Client: How does a small helical binder cover a greasy patch that is ringed by polar and charged side chains? That is the problem on my target, a DUF488 domain-containing protein from Clostridium.

Target: MSKGILYTSYFGNWRKWKQLDAFTVAICRKRPPHMNYDKEGIQELLELAPSEDLLKAYKNGLVSQDDFRNKFLDELDNIKSANTLFLIQSLLDKGVNICLLCYESNNDFCHRHIVAEIFDEAGYKIIKC

Starting minibinder, 63 residues: GLLKVLNSAMAKGLSYAETMRLIQEEIAKEGSSEEDKREIIEVFRLVNNDLKTGEFSKRAARQ

Modelled complex:
Amino acid sequence: MSKGILYTSYFGNWRKWKQLDAFTVAICRKRPPHMNYDKEGIQELLELAPSEDLLKAYKNGLVSQDDFRNKFLDELDNIKSANTLFLIQSLLDKGVNICLLCYESNNDFCHRHIVAEIFDEAGYKIIKC
Amino acid sequence: GLLKVLNSAMAKGLSYAETMRLIQEEIAKEGSSEEDKREIIEVFRLVNNDLKTGEFSKRAARQ
Repeated sequence: MSKGILYTSYFGNWRKWKQLDAFTVAICRKRPPHMNYDKEGIQELLELAPSEDLLKAYKNGLVSQDDFRNKFLDELDNIKSANTLFLIQSLLDKGVNICLLCYESNNDFCHRHIVAEIFDEAGYKIIKC
Repeated sequence: GLLKVLNSAMAKGLSYAETMRLIQEEIAKEGSSEEDKREIIEVFRLVNNDLKTGEFSKRAARQ
């Protein structure tokens, strides 16, 4: 019994992530225009998205990427985010593949890579799509 | 199964934290069949959607 794979992808790469045998979750606060999450089978997980204030601070140049990472990890230090991360881990342990979706392309800075790093450090396989 | 655990926790009025603990423990006991995976995903969607709307707390309080 192999553990599931944690994929990361972005909304613009729909041809790839739609074909994955994976439970697809969006970890961003704003939905893409004209995207119907229910129709696409996307589960929104705001517990793994940065706060509006943190996102604004980063976009306005008020925090560095390193500062953003540390602040985002601090934001995840709460019971609902921790339980969401643990539930994802439990699904991976059962062999369910999961795909984390955000806006930014694979080579751009994005909190989804920070979330993926948590699972990478715990020994799960991560694939950028 | 896992839906029964969720429904029982809600009937007993358990907190979100305790309910999530029971769900995670039950997932560890479950098999890995396709039906098991679908049930786990369904429960995940129910819990997450209730967290966003506050319905989990309302349902728990009604017990």

Consultant: It has to suit both the target's nonpolar F23, L45, L87, I88 and L91 and a rim that includes Q43, E44, K80, N83 and K94. Every structure and binding effect we discuss is computed, not measured. Each design is compared with the reference, meaning the best so far.

Client: What does K52Y do, in the binder's third helix?

Consultant: The design ranks about the same, so the reference stays. The lysine forms a salt bridge with target E44 but lies near the like charge of target R31. Tyrosine makes no lasting contact, so losing an attraction and a repulsion together may even out.

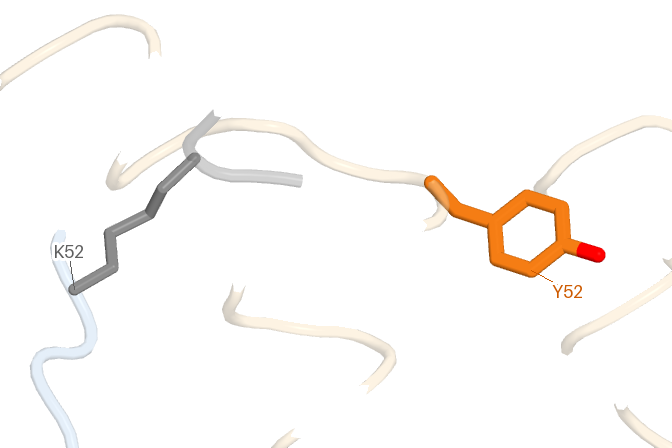
K52Y with the old binder overlaid on the new pose, old side chain gray and new orange; target residues, blue in close-ups, are too distant to appear. Each close-up shows one of several predicted models, with close polar atoms joined by dashes; a bond that most other predictions lack is treated as absent in the text.

Client: And F44K, in the same helix?

Consultant: Predicted affinity falls. The phenylalanine nestles among target F23, L45, L87, I88 and L91, while the lysine design has no reliable placement. Burying a charge there is probably costly.

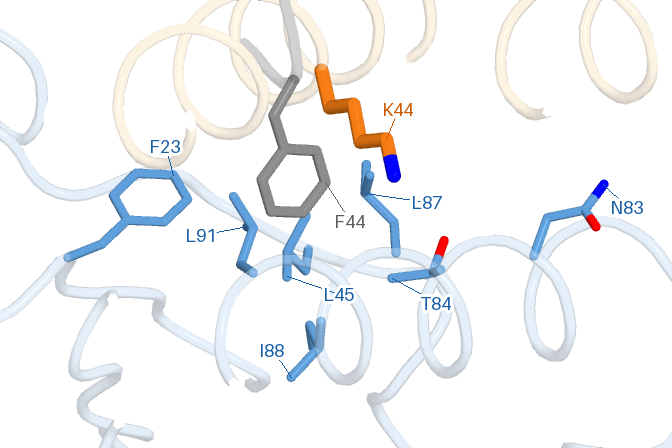
F44K laid onto the earlier pose, among target F23, L45, L87, I88 and L91.

Client: What about N48L, one turn along?

Consultant: It ranks lower. Asparagine rests against target Q43 and L45 and hydrogen-bonds to the backbone of target E44. A leucine side chain cannot make that bond, a plausible cause, though the new pose is uncertain.

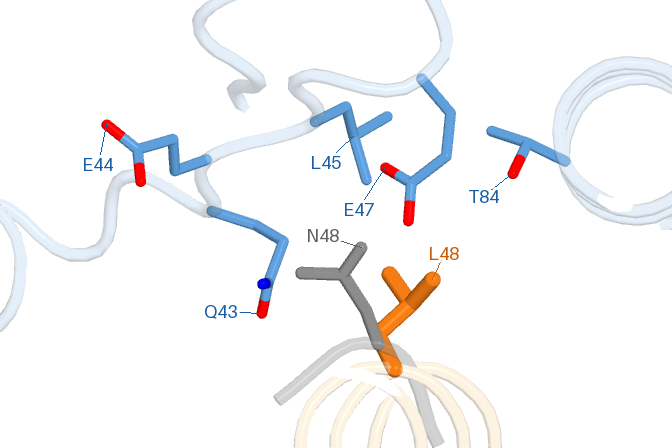
N48L beside target Q43, E44 and L45.

Client: How does F44S fare?

Consultant: This design ranks worse, and its binding geometry is unresolved. Serine is small and polar, so it presumably leaves bare the nonpolar patch that the ring covers.

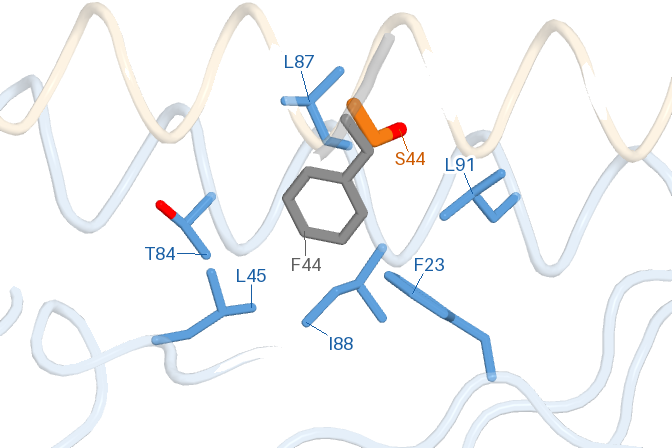
F44S with target F23, L45, L87, I88 and L91.

Client: And N48W?

Consultant: Predicted affinity falls, with no dependable pose to inspect. Tryptophan may be too bulky to reach the target backbone as asparagine does. Like the leucine result, this suggests a preference for a compact polar group.

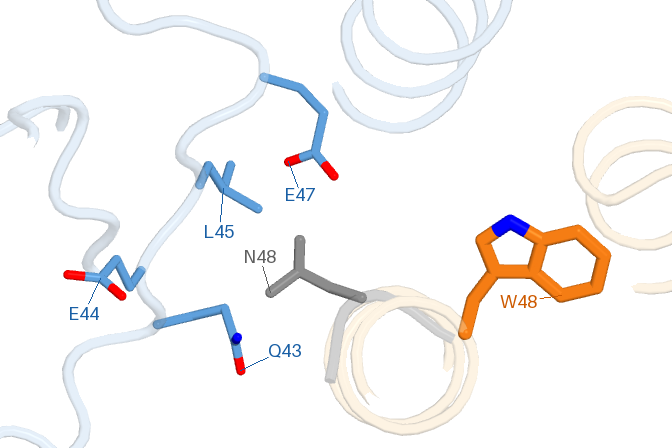
N48W laid onto the earlier pose, near target Q43, E44, L45 and E47.

Client: What happens with L51Y, also in helix 3?

Consultant: The ranking is essentially level, and leucine stays. Tyrosine keeps the contact with target K80 and adds target E47, but binder N48 loses its backbone hydrogen bond and its contact with target Q43. Binder K52 also no longer sits near target R31. Gains and losses may cancel.

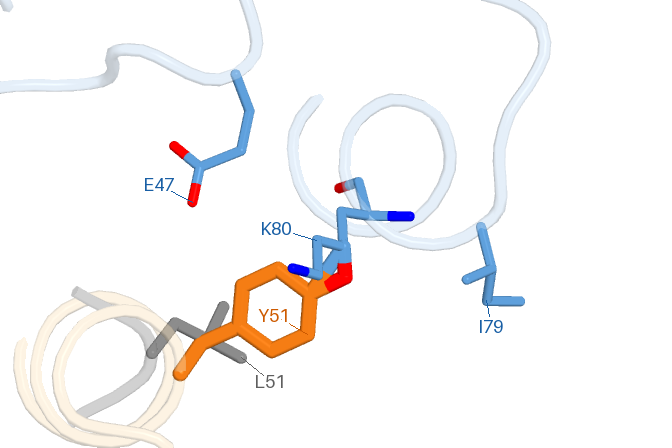
L51Y beside target E47, I79 and K80.

Client: And I40L, earlier in that helix?

Consultant: Predicted affinity rises sharply, and this becomes the reference. Isoleucine touches target L91 and K94; leucine keeps both and also reaches target S90. Moving the branch outward may improve the fit, and leucine generally suits helices better. The gain comes despite losses elsewhere, including hydrogen bonds from binder I27 and R45.

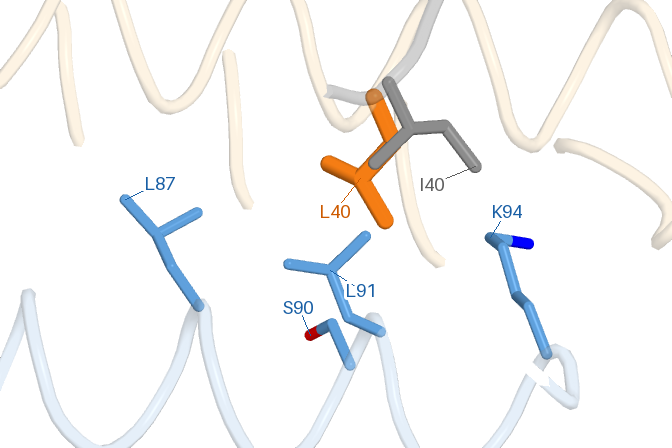
I40L against target L87, S90, L91 and K94.

Client: With I40L in place, what does S32Y do?

Consultant: The design ranks far worse. This serine, in the loop between binder helices 2 and 3, lies against target K94. The loop may lack room for a ring, but the tyrosine design cannot be placed with confidence.

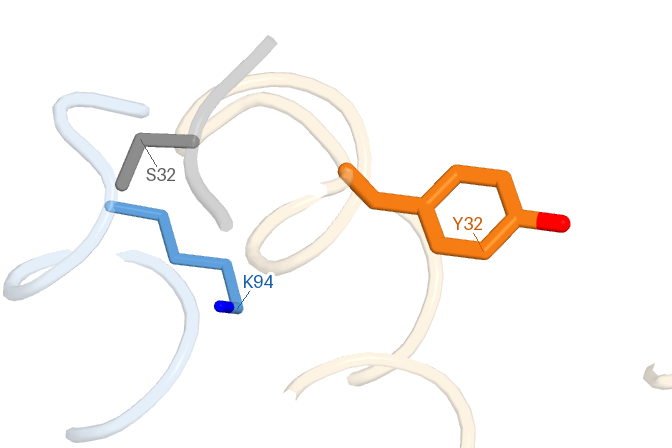
S32Y laid onto the earlier pose, next to target K94.

Client: What about Q24R, in helix 2?

Consultant: It ranks higher, making I40L+Q24R the reference. Both side chains hydrogen-bond to target N83 and lean on target F86, so local contacts do not explain the gain. Elsewhere, binder R45 regains a hydrogen bond to target Q43, while binder E30 loses its backbone bond to target K94.

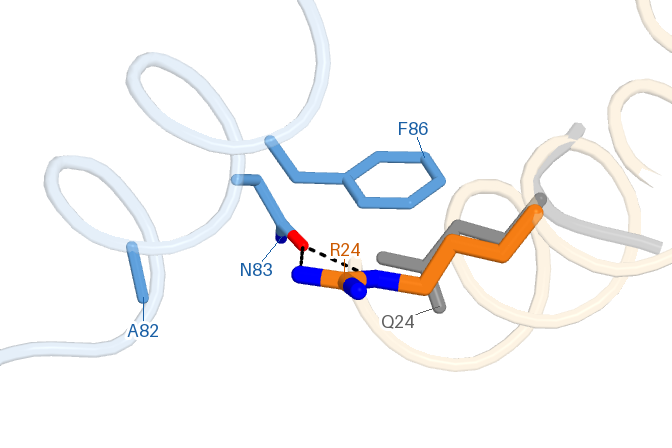
Q24R with target A82, N83 and F86.

Client: And M20N, a turn earlier?

Consultant: Predicted affinity falls steeply. Methionine spans target N83 and L87, whereas asparagine reaches only N83. The shorter, polar side chain probably gives up useful cover over that leucine, and contacts gained elsewhere do not compensate.

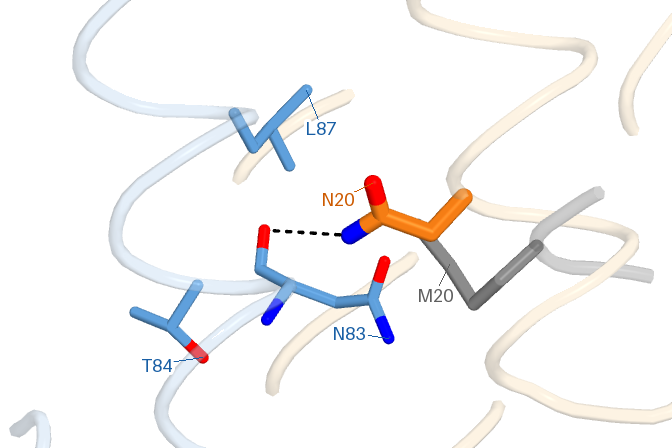
M20N near target N83, T84 and L87.

Client: How does Y16Q do, in the same helix?

Consultant: It ranks below the reference. Tyrosine lies along target K80 and hydrogen-bonds to target N83; glutamine only grazes them. The ring likely supplies both reach and a flat surface for the lysine's carbon chain.

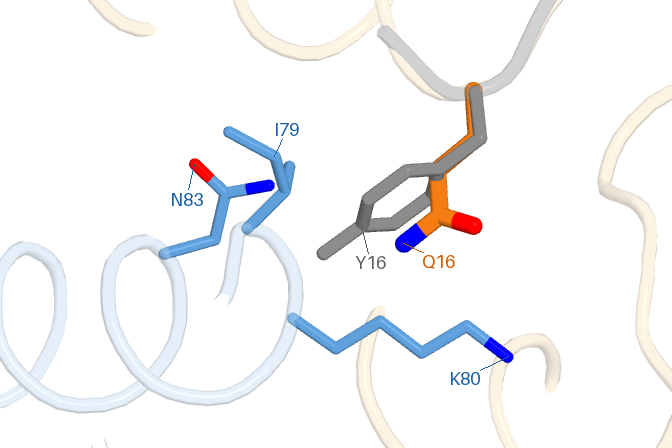
Y16Q beside target I79, K80 and N83.

Client: Back in helix 3, what about F44Y?

Consultant: That design ranks much lower. The ring keeps most of its neighbours but loses target T84, and binder R45 loses its hydrogen bond to the backbone of target G41. The added hydroxyl seems poorly tolerated in this nonpolar hollow, consistent with the lysine and serine results.

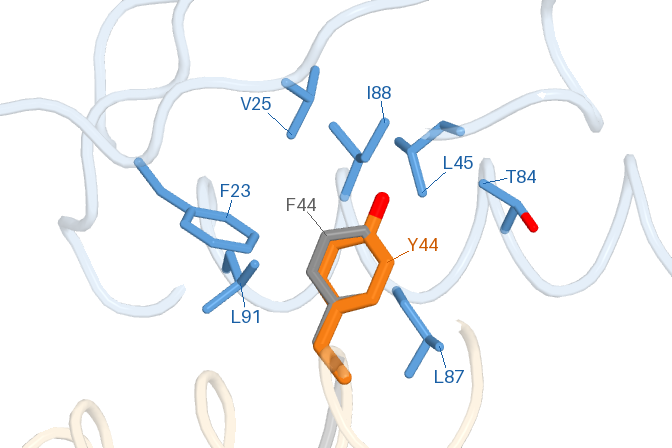
F44Y among target F23, L45, T84, L87, I88 and L91.

Client: And I41E?

Consultant: Predicted affinity falls. Either side chain touches target F23, but glutamate brings a charge to an aromatic surface, which is probably unfavorable. The bond from binder R45 to the target G41 backbone disappears here too.

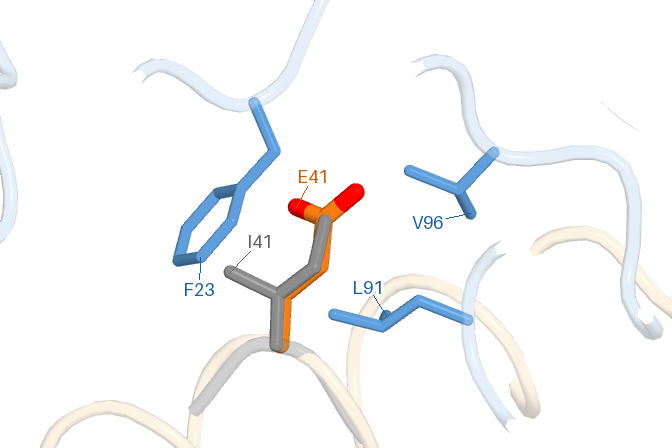
I41E with target F23, L91 and V96.

Client: What does I27W do, in helix 2?

Consultant: It ranks far worse. Tryptophan keeps isoleucine's contacts with target F86 and S90 and adds a hydrogen bond to S90, while binder E30 recovers its bond to target K94. These contacts do not explain the drop; strain from the larger ring is one possibility.

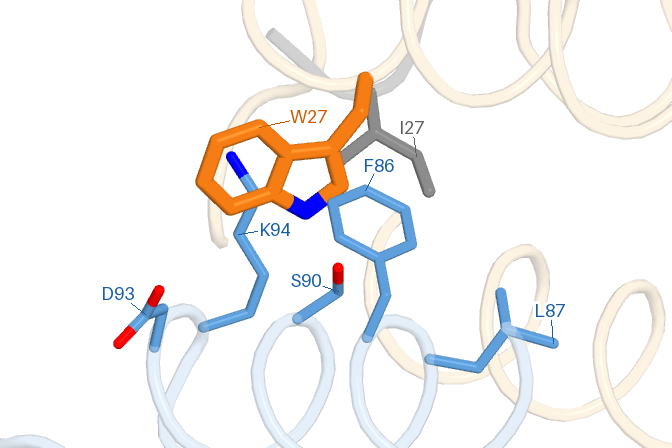
I27W near target F86, S90 and K94.

Client: And S57E, in helix 4?

Consultant: Predicted affinity rises greatly, and the substitution joins the reference. Neither serine nor glutamate holds a consistent contact with the target, so the interface offers no explanation. An effect on the binder's own helix or overall charge is conceivable.

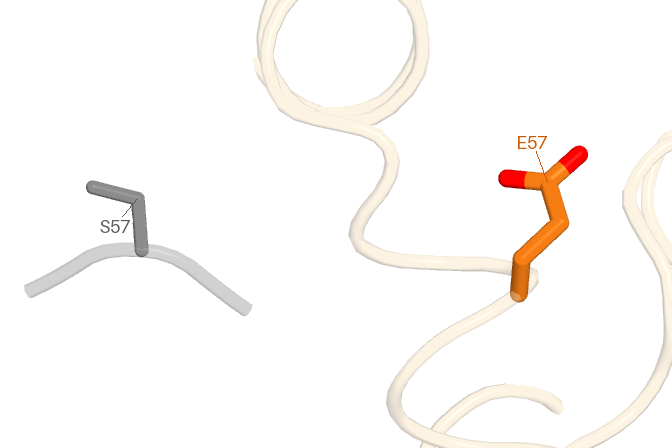
S57E with the old binder overlaid on the new pose and no target residue near enough to draw.

Client: What about I23K, in helix 2?

Consultant: The design ranks much worse. Isoleucine only brushes target L87, yet with lysine no trustworthy pose emerges. The isoleucine may support the binder's own core, where a charge would be disruptive.

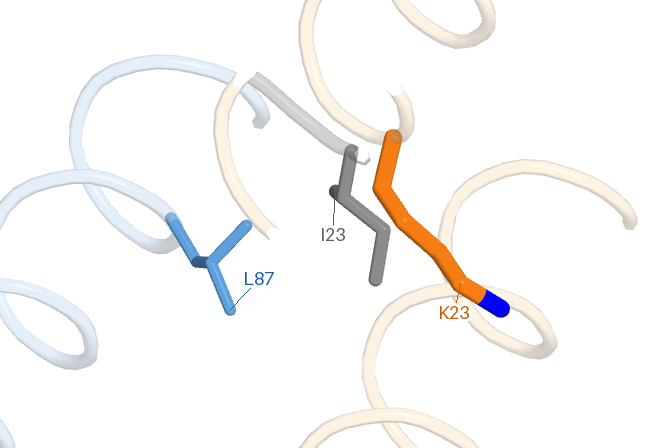
I23K beside target L87.

Client: Which design ranks best overall?

Consultant: I40L+Q24R+S57E, which ranks far above the start and has a confidently predicted interface.

Its sequence: GLLKVLNSAMAKGLSYAETMRLIREEIAKEGSSEEDKRELIEVFRLVNNDLKTGEFEKRAARQ

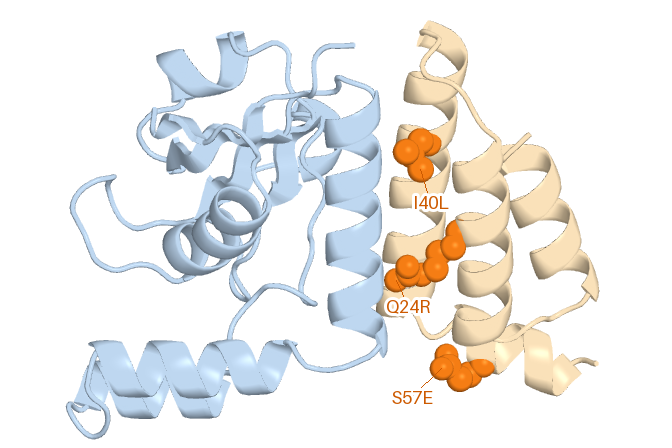
The whole final complex, target pale blue and binder pale orange, with the side chains of I40L+Q24R+S57E as orange spheres.

Client: So what does this target want from a binder?

Consultant: The predictions favor a nonpolar centre with a precise fit. Binder F44 fills the patch around target F23 and L87, flanked by binder M20, I41 and L40, where leucine ranks well above isoleucine. At the rim, they favor binder N48 bonding to the target backbone, Y16 lying along target K80, and R24 reaching target N83 and F86. Binder E57 is favored without any steady contact, while binder positions 51 and 52 each tolerate tyrosine.

They disfavor charged or polar replacements at binder positions 20, 23, 41 and 44, even a single hydroxyl on F44, as well as large rings at 27, 32 and 48. An extra contact alone is no guarantee of higher predicted affinity.